# Fitting an antibody Fv to a PilZ domain

A surface that mixes charged groups, exposed backbone and nonpolar side chains poses a difficult chemical problem: a binder must cover the nonpolar parts while compensating the polar ones for the water they lose. The site considered here, on a PilZ domain-containing protein from Pseudomonas, presented this mixture across helix, strands and loops.

Target sequence: MSEHRKSFRIKITHDSFGECLGETRNLSPTGVYVQHPRLASLPKGAVVYGQVQDLPTGAPRVRMEVVTVDAEGIGLRYL

Starting antibody Fv: VH: QITLKESGPTLVKPTQTLTLTCTFSGFSLKTIGMGVSWIRQPPGKALEWLALIFSNDRKTNNPSLKSRLTVTKDTSKNQVVLTMTNMDPVDTATYYCARFTVSTGFDYWGQGTLVTVSS VL: DIQMTQSPSSLSTSVGDRVTITCRASQGISSYLAWYQQKPGKAPKLLIYEASSLQSGVASRFSGSGSGTDFTFTISSLQPEDVATYFCQQERRSSITFGQGTKLEIK

The predicted pose of the binder on its target:
């Protein structure tokens, strides 16, 4: 069972594939892990944009870099 | 226009190795978020996923078949190759290749090729 | 492995009718589910991805809903060209699995 820490839907975008709606894990001031099985196809070093959904005030579109890739998703650092 | 086409033998004998080639156009495995998958369908039965190879060189295989499957790609030729060892009559199926994308999954499929395994 | 069970296995109904097909996953798959249409002798065609997102170029009479383990596919008003087998596919785990399909016919 995951902890009761907040998990948000996050829209990941890139010019090559358009958009993919994943789930955040381990959100921190320096980065975030985004869970979505299709994101495992992205190479380390790829630059994407992420925009957290589900916030009443909205969220900015943030430039991020893929730093880890595993079978369930990607780890991103903020740029 | 995105197309995929399967090619290879249509008849193999039990114990032989099957090699199928997927040749595609309209997209490239140099593109971030792309991949190609192999899926088969025995006559009158459900689809069975075999393998997936991504632009980032990651590969995944159906765990029940992993010892029999090899998938490789040649990005410059727009080709993906499936090799399946020790074929058996139960492996008779139509074999498809399909494009994978991050946003939608398996969005374009080849027409398929029927492979019959019999003596 | 996550088993996908569709219901019904076959369905015969009239043009203009509402069609409902369900898919149940043996474990939770969030919204990581797709729906395909397959006509005889043809390759599958993606209709719905991520449980409810309509693929580009697919008619708006097709829709999907659900999350977790229970998913529904709907044709709001059946057309003659919709005669096909429909099936779901999960992608929550790296071992991709498909439902056994629902054969749709017109009476």
């Amino acid at each position: 069972m995951s902890e009761h820490r907040k998990s948000f839907r996050i829209k990941i975008t890139h010019d090559s594939f358009g958009e993919c709606l994943g789930e955040t894990r381990n959100l921190s001031p320096t980065g975030v892990y985004v869970q979505h099985p299709r994101l495992a196809s992205l190479p380390k070093g790829a630059v994407v944009y992420g925009q957290v959904q589900d916030l009443p005030t909205g969220a900015p579109r943030v430039r991020m870099e893929v730093v880890t890739v595993d079978a369930e998703g990607i780890g991103l650092r903020y740029l | 226009q995105i197309t995929l086409k399967e090619s290879g033998p249509t008849l193999v004998k039990p114990t032989q190795t099957l090699t199928l080639t997927c040749t595609f156009s309209g997209f490239s495995l140099k593109t971030i978020g792309m991949g190609v998958s192999w899926i088969r369908q025995p006559p009158g039965k459900a689809l069975e996923w075999l393998a997936l190879i991504f632009s980032n060189d990651r590969k995944t295989n159906n765990p029940s078949l992993k010892s029999r499957l090899t998938v490789t790609k040649d990005t410059s030729k727009n080709q993906v190759v499936l090799t399946m060892t020790n074929m058996d009559p139960v492996d008779t199926a139509t074999y498809y290749c399909a494009r994978f994308t991050v946003s939608t999954g398996f969005d374009y499929w080849g027409q398929g090729t029927l492979v019959t395994v019999s003596s | 492995d996550i088993q996908m069970t569709q219901s019904p296995s076959s369905l015969s109904t009239s043009v203009g009718d509402r069609v409902t097909i369900t898919c149940r996953a043996s474990q939770g798959i969030s919204s990581y589910l797709a729906w395909y249409q397959q006509k005889p002798g043809k390759a599958p065609k993606l209709l719905i991805y991520e449980a409810s997102s309509l693929q580009s170029g697919v008619a708006s009479r097709f829709s999907g809903s659900g999350s977790g383990t229970d998913f529904t596919f709907t044709i709001s008003s059946l057309q003659p060209e919709d005669v096909a087998t429909y099936f779901c596919q999960q992608e929550r785990r790296s071992s991709i699995t498909f439902g056994q399909g629902t054969k749709l016919e017109i009476k």

All structures and binding outcomes were predicted by computation, and none was measured. Residues are numbered sequentially along each chain. Every variant was built on the baseline, the best design up to that point.

## Variant 1: heavy-chain N56E/T101S

When heavy-chain N56E/T101S was introduced into the starting design, predicted binding improved. Heavy-chain N56 had hydrogen-bonded to the backbone of target A40, S41 and L42, whereas glutamate kept only the packing against P43. Heavy-chain position 101 remained peripheral.

Elsewhere, heavy-chain I32 reached target L42, heavy-chain M34 met target F17, and light-chain R92 formed a salt bridge with target E72. These gains may have outweighed the lost hydrogen bonds, although neither replacement could be credited alone. The variant became the baseline.

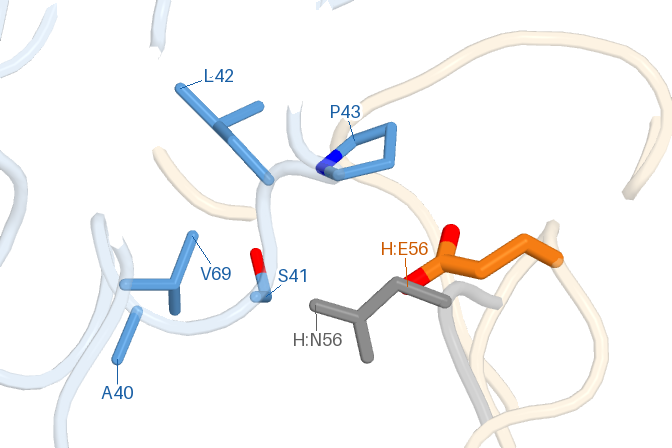
Heavy-chain N56E beside target A40, S41, L42 and P43, with the old side chain gray, the new one orange and target residues blue. Dashes in these pictures mark polar contacts in a single prediction; the text goes by what most predictions agree on, which may be fewer bonds.

## Variant 2: light-chain I96P

Modelled engagement of the target intensified with light-chain I96P. Neither residue at this CDR-L3 position made a lasting contact with the target, so the contacts did not explain the gain. Proline restricts backbone rotation and may have favored a suitable loop shape. The replacement was carried forward.

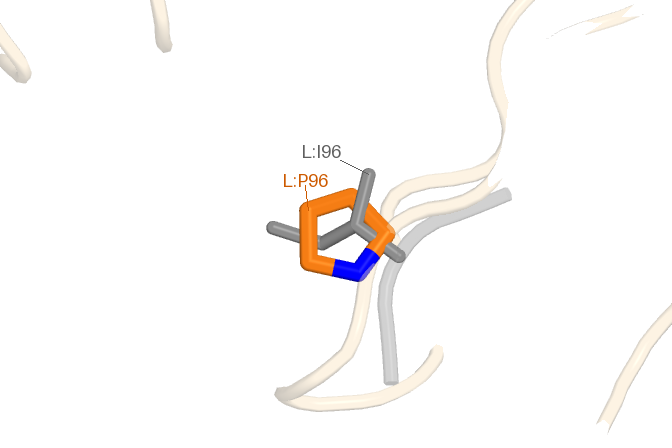
Light-chain I96P, with no target residue near enough to be drawn.

## Variant 3: heavy-chain I32S

Benchmarked against the baseline, heavy-chain I32S ranked lower for predicted binding. In CDR-H1, the isoleucine had rested against target H14, L42 and P43. Serine preserved the backbone hydrogen bond to target S16 but gave up this packing. A small polar side chain probably covered the patch poorly, and a new contact between heavy-chain V102 and target L39 did not compensate. Isoleucine was retained.

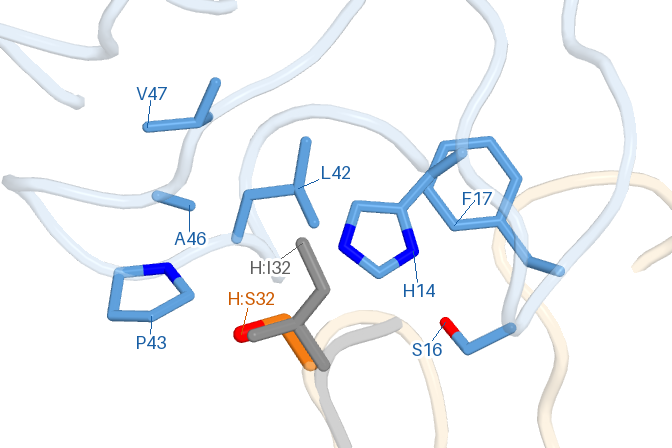
Heavy-chain I32S among target H14, S16, F17, L42 and P43.

## Variant 4: heavy-chain R58S/light-chain Y32F

With heavy-chain R58S/light-chain Y32F in place, the binder was predicted to underperform the baseline by a wide margin. Heavy-chain R58, in CDR-H2, had hydrogen-bonded to the backbone of target A40 and S41, while light-chain Y32, in CDR-L1, had lain against target H36 and P37.

The variant could not be placed reliably on the target. Serine was probably too short to reproduce the arginine's bonds, whereas phenylalanine preserved a ring, but this comparison could not separate the effects. Neither replacement was kept.

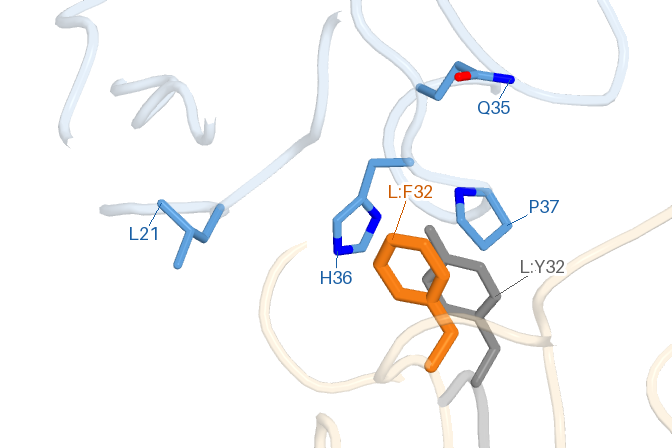
Light-chain Y32F near target L21, Q35, H36 and P37.

## Variant 5: heavy-chain S103E/light-chain Y32V

Introducing heavy-chain S103E/light-chain Y32V greatly weakened predicted binding. Heavy-chain S103, in CDR-H3, had hydrogen-bonded to the backbone of target F17 and, through its own backbone, to target R38. Glutamate is longer and lacks serine's hydroxyl donor, while valine offers less surface than the tyrosine that had covered target H36 and P37. Either change could have been responsible, and no dependable model of the complex emerged. The baseline stood.

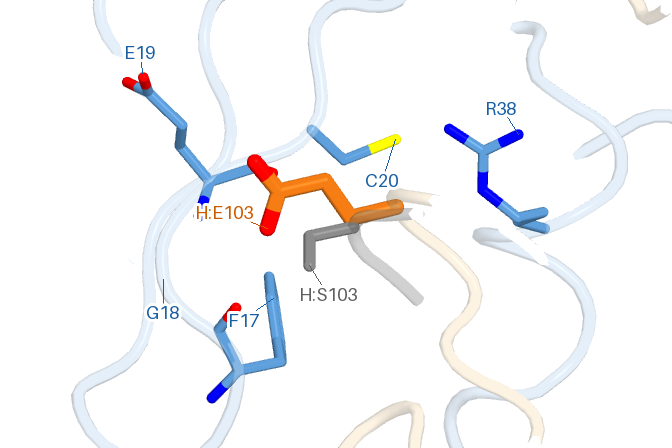
Heavy-chain S103E, superimposed on the earlier design's pose, near target F17, E19, C20 and R38.

## Variant 6: heavy-chain V102W/light-chain R92K

Computed engagement waned sharply with heavy-chain V102W/light-chain R92K. Heavy-chain V102 had nestled among target F17, C20, R38 and L42, and light-chain R92 had paired with target E72. Tryptophan may have been too bulky for the valine's space, and lysine, though still positive, differs from arginine in reach and shape. The binding geometry was too uncertain to check either idea, and both replacements were discarded.

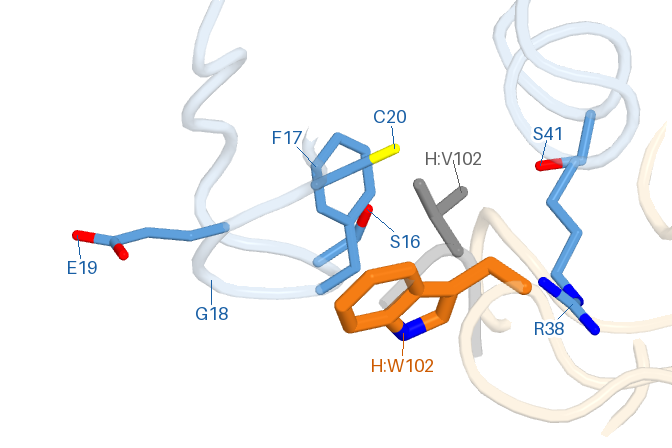
Heavy-chain V102W beside target F17, C20, R38 and S41.

## Variant 7: light-chain Y32F/R92Y

Compared with the baseline, light-chain Y32F/R92Y ranked about equally for predicted binding. Phenylalanine maintained the contacts with target H36 and P37, suggesting that the ring mattered more than its hydroxyl. This also pointed to heavy-chain R58S as the likelier cause of the loss in variant 4.

Light-chain Y92 only grazed target P37, A71 and E72, so the arginine's salt bridge seemed dispensable in this combination. The baseline was unchanged.

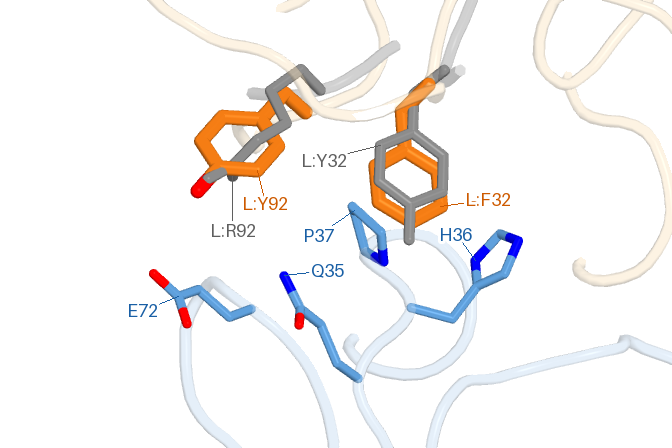
Light-chain Y32F/R92Y with target Q35, H36, P37 and E72.

## Variant 8: light-chain E91L

Carrying light-chain E91L, the binder was expected to fall far short of the baseline. The CDR-L3 glutamate had formed a salt bridge with target R38. Leucine touched the same arginine but could not balance its charge, probably a costly loss where an interface excludes water. The bridge from light-chain R92 to target E72 also disappeared, and added packing between heavy-chain S103 and target F17 was no remedy. Glutamate stayed.

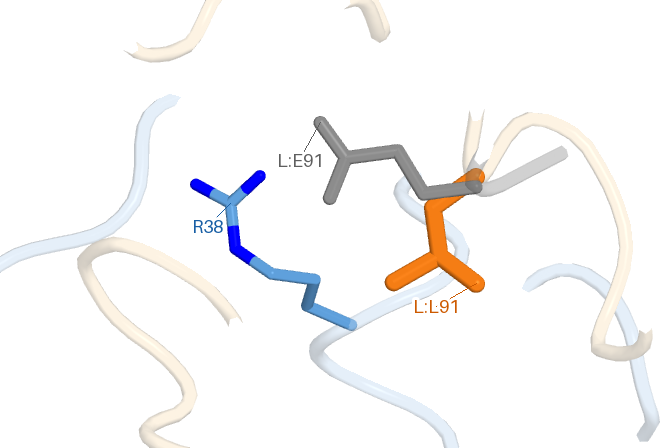
Light-chain E91L next to target R38.

## Variant 9: light-chain Y32L/E91Y

When light-chain Y32L/E91Y was placed in the baseline, predicted binding was severely weakened. The pair removed both the aromatic ring beside target H36 and P37 and a carboxylate partner of target R38. No trustworthy bound arrangement was obtained. Loss of the charge was a plausible cause, as in variant 8, but the leucine may also have contributed. The pair was set aside.

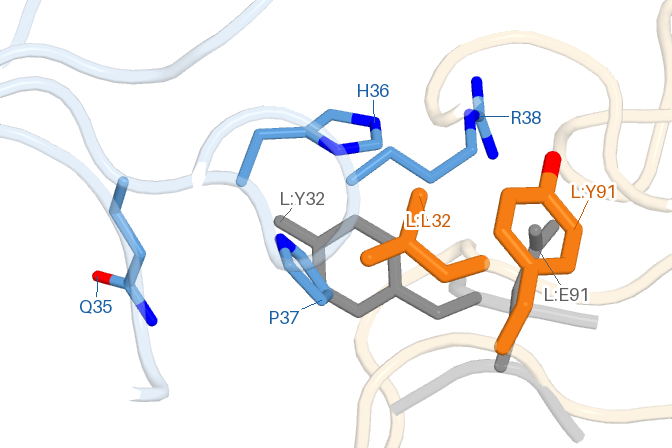
Light-chain Y32L/E91Y, overlaid on the earlier design's pose, with target Q35, H36, P37 and R38.

## Variant 10: heavy-chain R58K

Predicted engagement of the target waned with heavy-chain R58K. Lysine still hydrogen-bonded to the backbone of target A40 and S41, but lacked the arginine's packing against S41. Positive charge alone thus seemed insufficient. Arginine's broad, flat guanidinium group may have better suited the carbonyls exposed at the end of this helix, and it was retained.

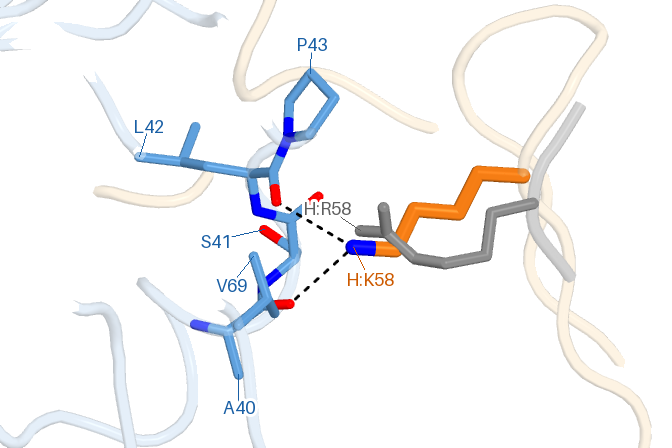
Heavy-chain R58K near target A40, S41, L42 and P43.

## Variant 11: heavy-chain G105V

Set against the baseline, heavy-chain G105V ranked lower for computed binding. Both residues merely brushed target R38, and heavy-chain T104 even gained a backbone hydrogen bond to it, so the contacts left the decline unexplained. Glycine may have allowed a CDR-H3 conformation that the branched valine strained. The replacement was dropped.

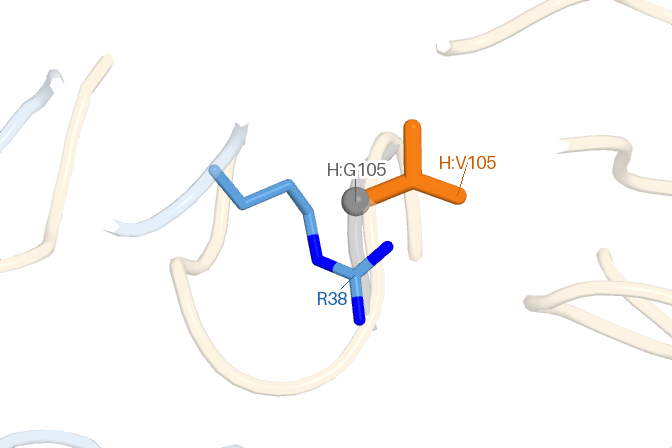
Heavy-chain G105V beside target R38.

## Variant 12: heavy-chain F54V

With heavy-chain F54V in place, the binder was predicted to outbind the baseline. The CDR-H2 phenylalanine had pressed against target S41, which valine scarcely reached. Meanwhile, light-chain R93 gained a salt bridge to target E72, and light-chain E50 lost its packing against target H36. The smaller side chain may have let the Fv settle differently, since the benefit was not evident locally. This variant became the baseline.

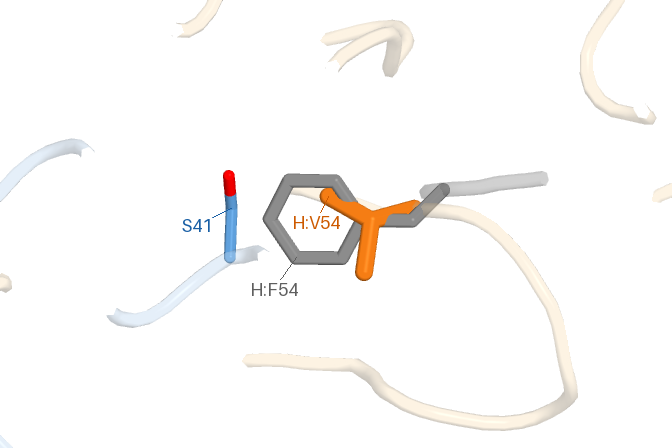
Heavy-chain F54V next to target S41.

## Variant 13: heavy-chain E56K

Introducing heavy-chain E56K left predicted binding essentially unchanged. Lysine lay against target P43 as glutamate had, suggesting that the aliphatic stem mattered more here than the sign of the charge. Light-chain E91 gained packing against target R38, while light-chain R93 lost its bridge to target E72. The baseline kept its glutamate.

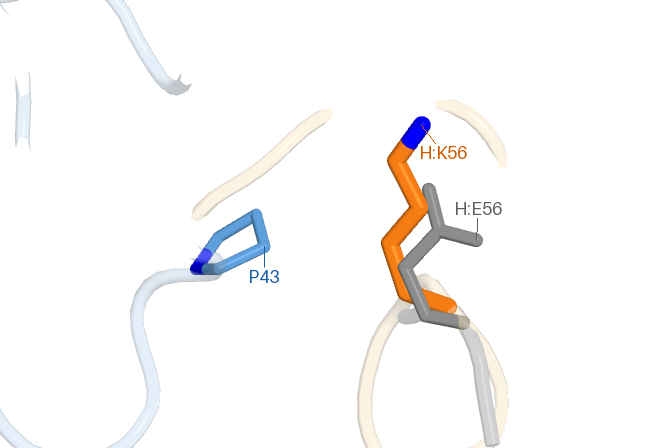
Heavy-chain E56K beside target P43.

## Variant 14: heavy-chain S55V

Modelled engagement persisted at about the same level with heavy-chain S55V. Valine turned a glancing approach to target P43 into a packing contact. The added nonpolar contact was perhaps too modest to matter, and the replacement was not adopted.

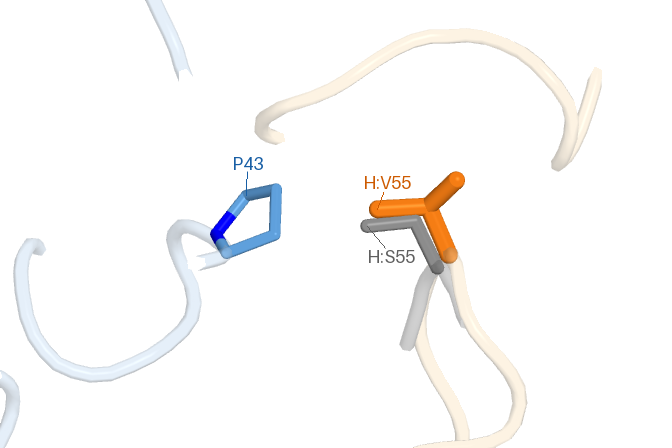
Heavy-chain S55V near target P43.

## Variant 15: heavy-chain I32S

Benchmarked against the baseline that now contained heavy-chain V54, heavy-chain I32S again ranked lower for predicted binding. This time serine kept contact with target P43 as well as the backbone bond to S16, but it still lost H14 and L42. Heavy-chain V102 and S103 gained packing against target L39 and F17, respectively, without making up the difference. The result on both backgrounds suggested a preference for nonpolar bulk, and isoleucine remained.

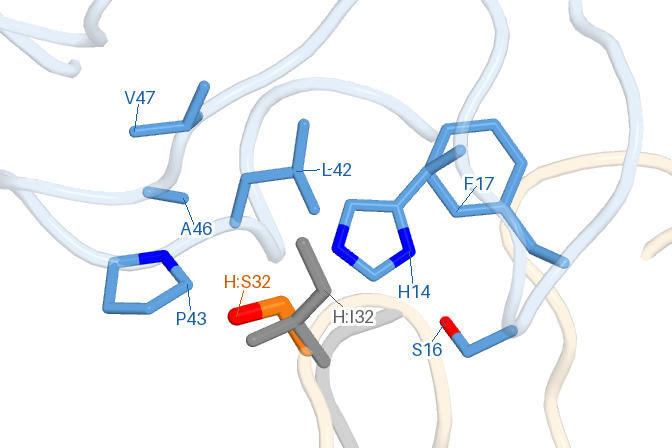
Heavy-chain I32S with target H14, S16, F17, L42 and P43.

## The resulting design

The best design overall was variant 12, which combined heavy-chain F54V/N56E/T101S with light-chain I96P. Its predicted binding was far better than that of the starting Fv, and its interface was modelled with confidence.

Final sequence: VH: QITLKESGPTLVKPTQTLTLTCTFSGFSLKTIGMGVSWIRQPPGKALEWLALIVSEDRKTNNPSLKSRLTVTKDTSKNQVVLTMTNMDPVDTATYYCARFSVSTGFDYWGQGTLVTVSS VL: DIQMTQSPSSLSTSVGDRVTITCRASQGISSYLAWYQQKPGKAPKLLIYEASSLQSGVASRFSGSGSGTDFTFTISSLQPEDVATYFCQQERRSSPTFGQGTKLEIK

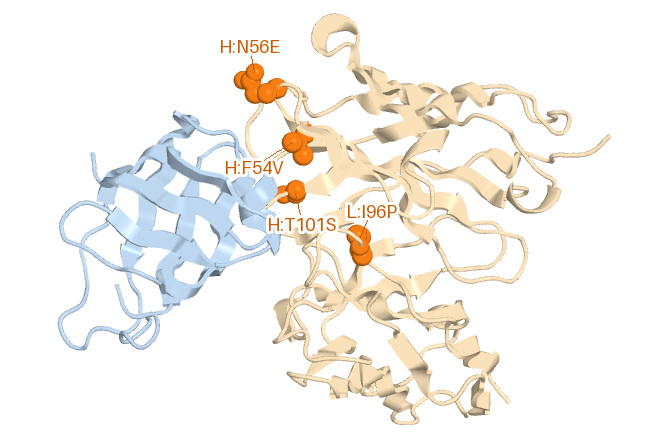
The whole final complex, with the target pale blue, the binder pale orange and side chains that differ from the start as orange spheres.

## What the target asked of a binder

The predictions favored a binder organized around target R38. Light-chain E50 and E91 supplied negative charge, while heavy-chain F100 and V102 packed against the arginine and the backbone of heavy-chain V102 and S103 hydrogen-bonded to it. Of the acidic residues, only light-chain E91 was varied, and designs lacking it fared far worse.

Around this center, the models favored nonpolar isoleucine at heavy-chain 32 for target H14, L42 and P43, and arginine at heavy-chain 58 for the backbone of target A40 and S41. Paired replacements suggested, less firmly, an aromatic ring at light-chain 32 and compact valine and serine at heavy-chain 102 and 103. Heavy-chain V54 and G105 and light-chain P96 were preferred despite little direct contact. Heavy-chain 55 and 56 and the salt bridges to target E72 appeared more tolerant.

The predictions argued against removing negative charge beside target R38, shortening heavy-chain I32 or R58, and adding bulk to the small residues of CDR-H3.